Substitutions in an antibody Fv directed against a repressor protein

Target (repressor protein, possibly a single domain): MKLNTEKIRELRLSKGFTQIEVAETIGYTNRNSYSQVETGKREPNLHRLSLLANLYEVTIDELMK

Starting Fv: VH: EVQLVQSGAEVKKPGASVKVSCKASGYTSSSYLFHWVRQAPGQGLEWIGYIIPDDDIITYRRKFQGRVTMTADTSTSTVYMELSSLRSEDTAVYYCARSPMLNVSGAYLDYWGQGTLVTVSS VL: DVQVTQSPSSLSASVGDRVTITCRSSQSFLSSNGKNYASWYLHKPGKAPQLLIYESSKRASGVPDRFSGSGSGTDFTLTISSLQPEDFATYYCQQVYLLRLTFGQGTKVEIK

Folding the sequences together gives this model.
Amino acid sequence: MKLNTEKIRELRLSKGFTQIEVAETIGYTNRNSYSQVETGKREPNLHRLSLLANLYEVTIDELMK
Amino acid sequence: EVQLVQSGAEVKKPGASVKVSCKASGYTSSSYLFHWVRQAPGQGLEWIGYIIPDDDIITYRRKFQGRVTMTADTSTSTVYMELSSLRSEDTAVYYCARSPMLNVSGAYLDYWGQGTLVTVSS
Amino acid sequence: DVQVTQSPSSLSASVGDRVTITCRSSQSFLSSNGKNYASWYLHKPGKAPQLLIYESSKRASGVPDRFSGSGSGTDFTLTISSLQPEDFATYYCQQVYLLRLTFGQGTKVEIK
């Protein structure tokens, strides 16, 4: 399974979060780390995906394609 | 059966740093978050942050950003919290606690360490 | 930041009384989460805090059934149906916002 970057971006926008806000919430210290997730340049590990899923109120499977 | 055992009491001068340890019995899984919570004299509980040990994924309460560092040594099942630039108002009992990874948006602290008194005095 | 306020801050009650403590967050993020939760802890001097209620209404292992939790959104309640002498303690609620935990200021329950 691969990360669904389009869905992930849509979820963030629907919640009204900035990329910096999400990065901080899921524990990235570099503000660009999450933007790279949305472009497909970075894949979060399973634990960071779990935090993201919790923040977006979805399952990990819903973040994947 | 799960135990969190913390290091002993510390006395520090203003401006110093303190590092408190928390050893988990049965700590083997990245399925748990380890939190630090403090209670200053006459005050309530104050959450400091958490660490997911395997990945060093860390979130701090913004108040402590820049002064707190959390680390983990998974080979010894131990998590650490270091607080720098200590002030008298940092005098508190510092607790470690854990929560299941399953529901972070509803996180609850099911096991607690015994607490470590840190006293900051001149 | 989110503030979590408990009410009352302290109370005195007799053994056998029903005690109710409320917990309200300052932020109204109900629409975004829909599944907001509260946890409740008992804390006695010289001891570590003890989890009583998790996920708003679930009792932790070994917690007597006189303790119950309810509520949703930003507003939660802990009820002690029949106060016992060992229930003298300070009670804390805790909520989560943006994956960060916030405790209420505490409610001191005094017997008598």

In the starting model, the heavy chain covered a target helix bearing H47, R48, L51 and N54, while CDR-L3 lay against F17, T25, L51 and L55. Binder residues carry the prefix H: (heavy) or L: (light), target residues have none, and numbering is sequential along each chain. All structures and binding outcomes were computed, not measured. Each variant was built on and compared with the incumbent, the best design up to that point.

(1) Here H:I52→L/H:N103→R was examined, and predicted binding was essentially unaffected. In CDR-H2, the leucine kept the isoleucine's contact with H47 but lost L51, which also parted from H:V104 and met H:L33 and H:I57 instead. Hydrophobic packing thus seemed merely redistributed. In CDR-H3, H:103 only grazed N54 with either side chain. The starting design was retained.

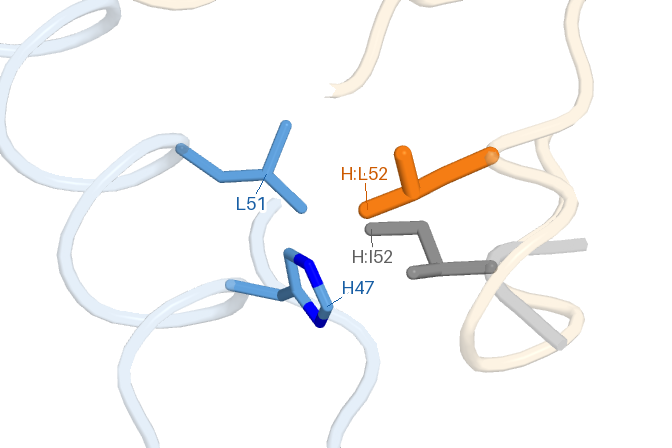
H:I52→L beside target H47 and L51, with the old side chain gray, the new one orange and target residues blue. Each close-up shows one of several predicted models, with close polar atoms joined by dashes; the discussion ignores those that don't recur across predictions.

(2) H:D54→W/L:R100→K weakened predicted binding. The CDR-H2 aspartate had rested against H47 and the CDR-L3 arginine had brushed E24 and T25, whereas neither replacement held a steady contact. A small acid may suit the histidine better than a bulky indole, but the substitutions were not separated. Neither was kept.

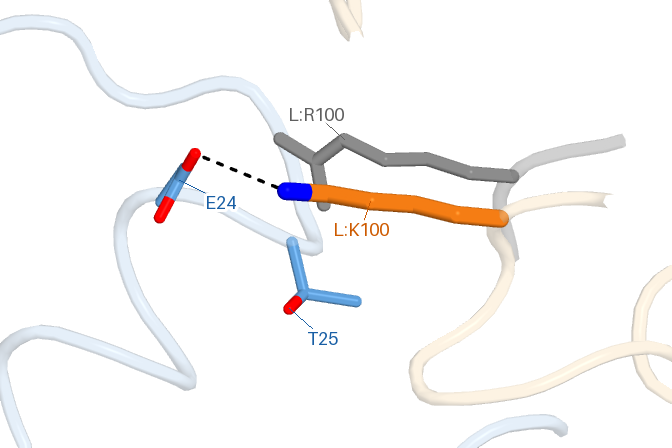
L:R100→K with target E24 and T25.

(3) The L:Y37→R variant was expected to bind more strongly than the incumbent. The CDR-L1 tyrosine had made no lasting contact, but arginine formed a salt bridge with E57 in a target loop, presumably because it offered both reach and positive charge. Elsewhere, L:Y97 met F17, L:L98 met E21 and H:Y50 hydrogen-bonded to the T25 backbone, while H:V104 lost its packing against L51 and N54. This variant became the incumbent.

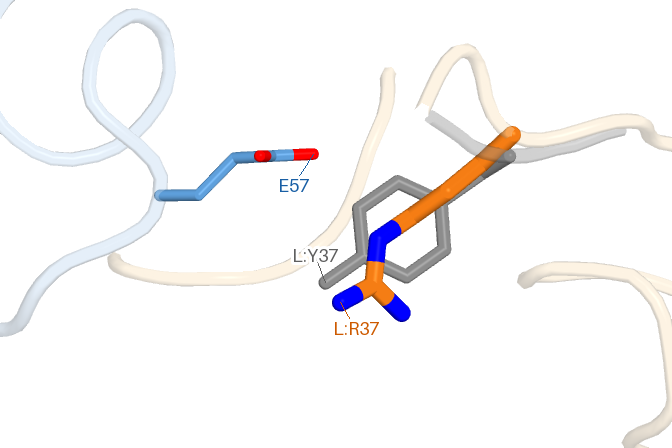
L:Y37→R with target E57, the old binder superposed on the new pose.

(4) The modeled complex suggested that H:S105→T left binding about the same. Serine and threonine at this CDR-H3 position both merely skimmed N54, so the extra methyl group apparently found little to bury against. It was not adopted.

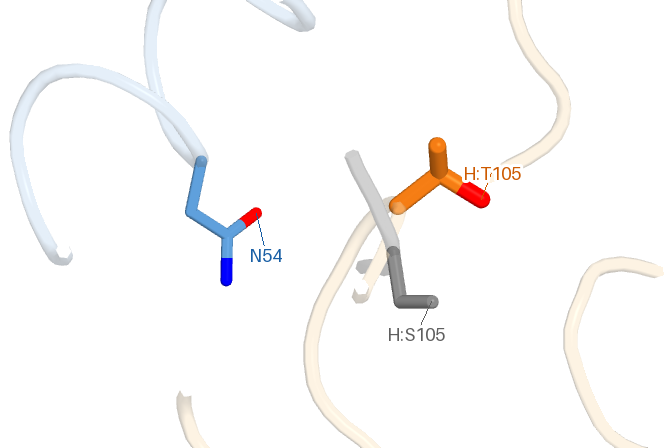
H:S105→T with target N54.

(5) When H:N103→R was examined alone, computed binding was little changed. The asparagine had made a main-chain hydrogen bond with the N54 backbone and lain against T59 and I60, while arginine kept only a glancing contact with N54. The contacts did not explain why this loss was tolerated. The incumbent stood.

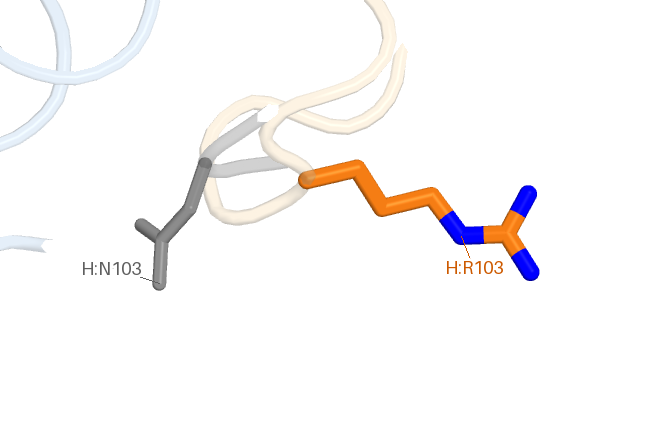
H:N103→R, the old binder superposed on the new pose, with no target residue near enough to draw.

(6) L:Y97→H was predicted to weaken binding. The CDR-L3 tyrosine had leaned on F17, and histidine found no steady partner. Its smaller, more polar ring probably covered the phenylalanine less well. Tyrosine was retained.

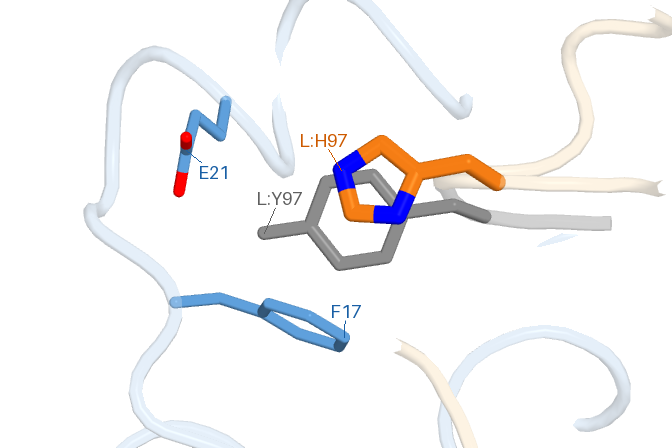
L:Y97→H with target F17 and E21.

(7) The H:N103→R/L:R37→Y variant was expected to bind far more weakly than the incumbent. Restoring tyrosine removed the E57 salt bridge, and L:F29 replaced L:Y97 against F17. H:R103 again gave up the asparagine's contacts for a light touch on N54. Because that substitution alone had been neutral in variant 5, losing L:R37 was the likely main cause. The pair was discarded.

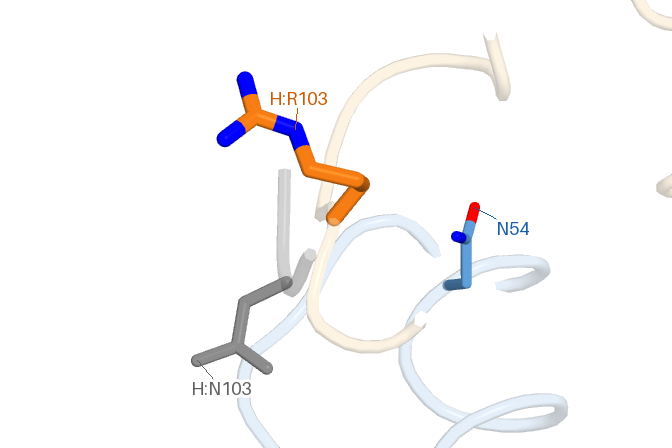
H:N103→R with target N54, the old binder superposed on the new pose.

(8) Modeling suggested that H:N103→F/H:G106→R loosened binding. Phenylalanine only grazed N54, lacking the asparagine's backbone hydrogen bond and its contacts with T59 and I60, and arginine lost the glycine's marginal contact with N54. H:V104 gained L51 and H:S105 gained N54, but H:Y50 released T25 and L:Y97 released F17. The added bulk in CDR-H3 may have shifted the Fv, although neither substitution could be singled out. The incumbent remained.

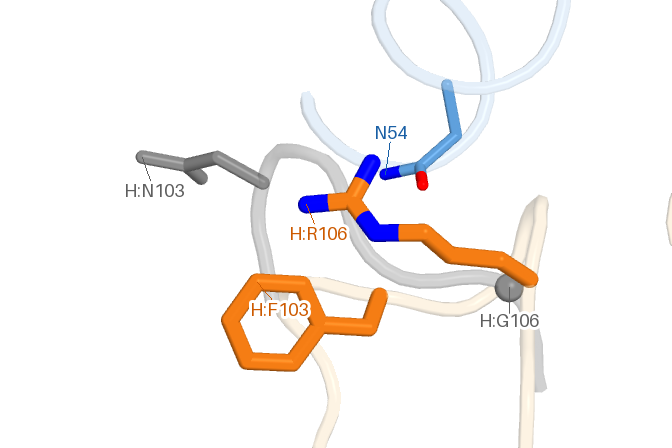
H:N103→F/H:G106→R with target N54, the old binder superposed on the new pose.

(9) Next H:M101→I/H:V104→P was examined, and predicted binding was enhanced. In CDR-H3, methionine had contacted H47 and S50, and isoleucine added L51. Proline kept the valine's contact with V58 but not E57, and L:R37 gained a hydrogen bond to the N54 backbone. A branched side chain may have fitted the helix better, or proline may have stiffened the loop. Both were carried forward in the new incumbent.

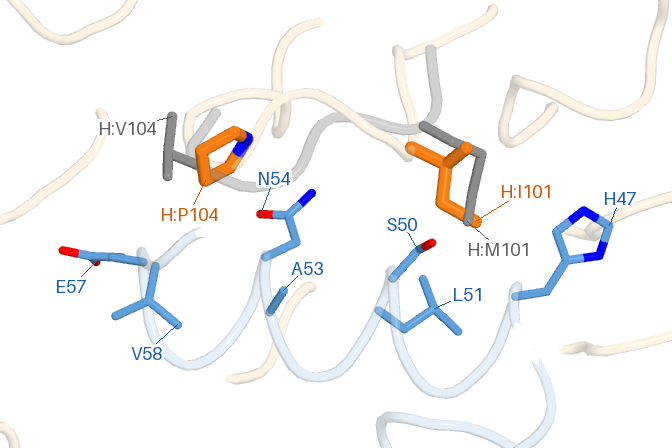
H:M101→I/H:V104→P with target H47, S50, L51, N54, E57 and V58.

(10) H:I101→L/L:R37→Y weakened computed binding. Leucine still lay against H47, S50 and L51, and its backbone hydrogen-bonded to N54. Tyrosine, however, only brushed E57, forfeiting the arginine's salt bridge and its hydrogen bonds to the side chain and backbone of N54. Variants 3 and 7 pointed to this as the likelier cause, though the leucine was not tested alone. Neither was kept.

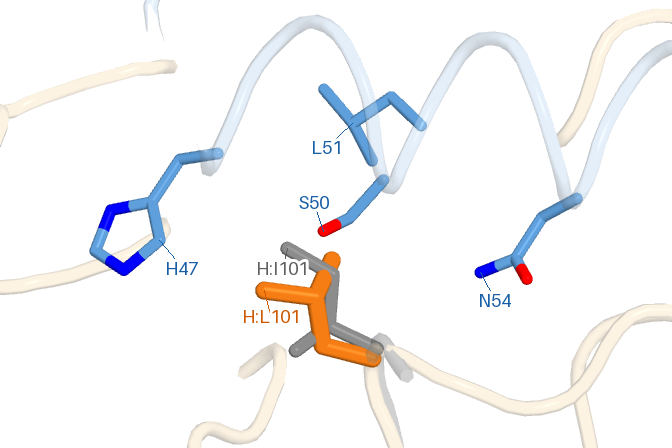
H:I101→L with target H47, S50, L51 and N54.

(11) The L:L30→V variant was expected to bind on par with the incumbent. The CDR-L1 leucine had no stable contact and valine scarcely reached K15, suggesting that neither side chain contributed much. H:I101 lost H47 at no evident cost. The incumbent was unchanged.

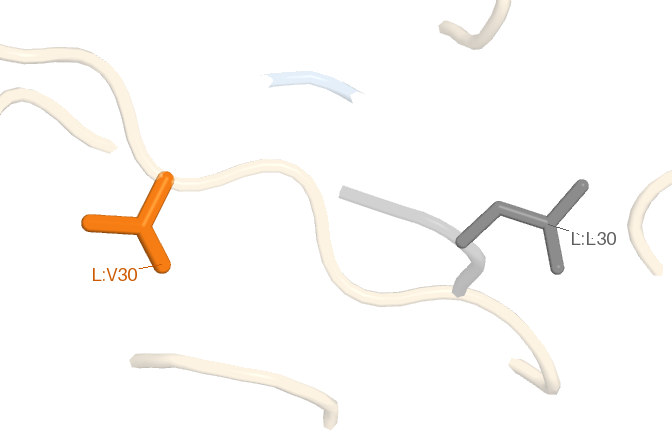
L:L30→V, the old binder superposed on the new pose, with no target residue near enough to draw.

(12) Modeling suggested that L:S31→D/L:L98→W greatly loosened binding. L:L98 had nestled against F17 and E21, and L:S31 had lacked a steady partner. The variant could not be placed reliably on the target, so its contacts were unknown. Tryptophan may have been too large for the leucine's niche, or aspartate may have been repelled by acidic target residues. Both were discarded.

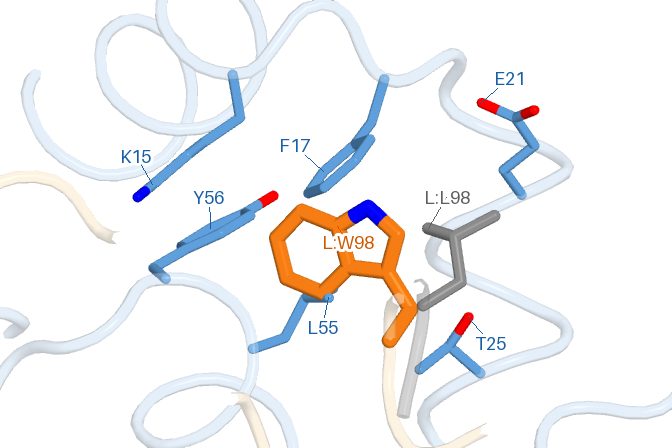
L:L98→W superposed on the earlier design's pose, with target K15, F17, E21, T25, L55 and Y56.

(13) Here L:S32→N was examined, and predicted binding was essentially unaffected. Both small polar side chains skimmed S14 and K15, consistent with a peripheral role for this CDR-L1 position. Serine was retained.

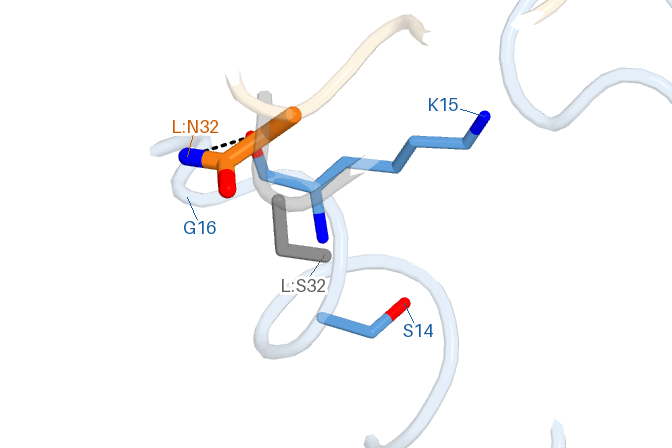
L:S32→N with target S14, K15 and G16.

(14) L:R37→T/L:L98→S sharply weakened predicted binding. Arginine had engaged N54 and E57, and leucine F17 and E21, but no dependable arrangement emerged for their replacements. Threonine lacks the arginine's length and charge, and serine the leucine's nonpolar surface, so both anchors may have failed together. The incumbent stood.

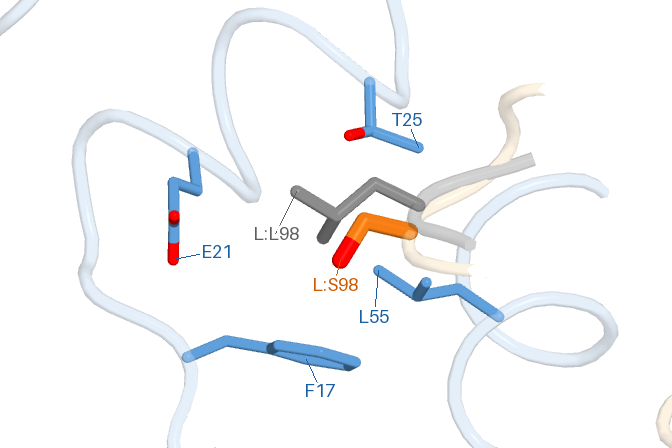
L:L98→S superposed on the earlier design's pose, with target F17, E21, T25 and L55.

(15) The H:D54→E/H:A107→I variant was expected to bind more strongly than the incumbent. Glutamate preserved the aspartate's charge and its contact with H47. In CDR-H3, isoleucine just reached N54, where alanine had made no steady contact, and the neighboring H:G106 backbone gained a hydrogen bond to N54. Meanwhile, H:L33 lost L51 and H:Y50 lost its bond to T25. These mixed changes did not clearly explain the gain or assign it to either substitution. The variant became the incumbent.

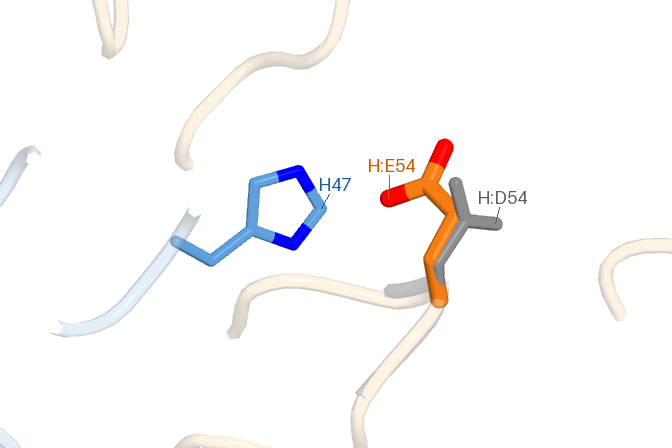
H:D54→E with target H47.

(16) The modeled complex suggested that L:K35→R did not appreciably change binding. Either basic side chain at this CDR-L1 position only grazed E57, perhaps because L:R37 already occupied that carboxylate. L:R37 gained packing against N54 without evident benefit, and lysine was retained.

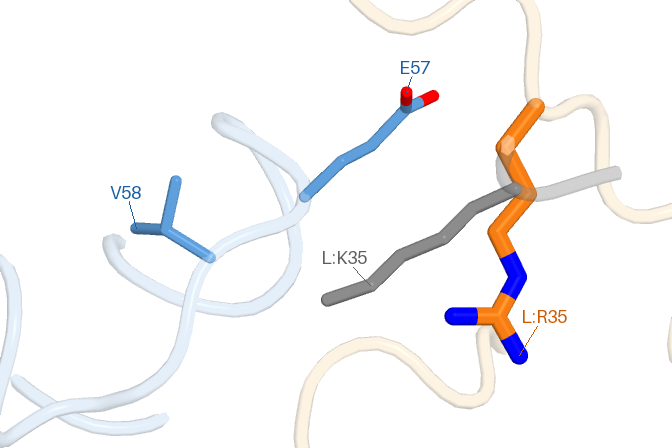
L:K35→R with target E57 and V58.

The best design was variant 15, which carried H:D54→E/H:M101→I/H:V104→P/H:A107→I/L:Y37→R. It was predicted to bind far better than the starting Fv, and its interface was modeled with confidence.

Final Fv: VH: EVQLVQSGAEVKKPGASVKVSCKASGYTSSSYLFHWVRQAPGQGLEWIGYIIPEDDIITYRRKFQGRVTMTADTSTSTVYMELSSLRSEDTAVYYCARSPILNPSGIYLDYWGQGTLVTVSS VL: DVQVTQSPSSLSASVGDRVTITCRSSQSFLSSNGKNRASWYLHKPGKAPQLLIYESSKRASGVPDRFSGSGSGTDFTLTISSLQPEDFATYYCQQVYLLRLTFGQGTKVEIK

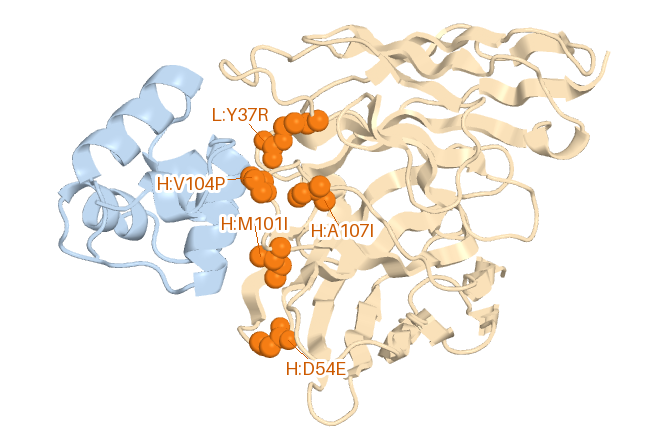
The final complex, with the target pale blue, the binder pale orange and side chains that differ from the start as orange spheres.

The predictions most clearly favored arginine at L:37, long and cationic enough to pair with E57 while hydrogen-bonding to N54. They also favored tyrosine over histidine at L:97, against F17. Beside it, the best design kept leucines at L:98, against F17 and E21, and at L:99, against T25, L51, N54 and L55, although L:99 was never varied.

On the heavy chain, the favored designs had an acid at H:54 beside H47, aliphatic residues at H:52 and H:101 along the helix bearing H47, S50 and L51, and proline, glycine and isoleucine at H:104, H:106 and H:107, respectively. These preferences all rested on paired substitutions. The final model also showed untested polar contacts, including hydrogen bonds from H:D55 to N45 and H47 and a salt bridge from framework H:R62 to E24.

Conservative substitutions at L:30, L:32, L:35 and H:105 offered no predicted gain. The predictions argued against giving up L:R37 or L:Y97 and, more tentatively, against tryptophan or serine at L:98, an acid at L:31, and bulky side chains at H:54 or H:106.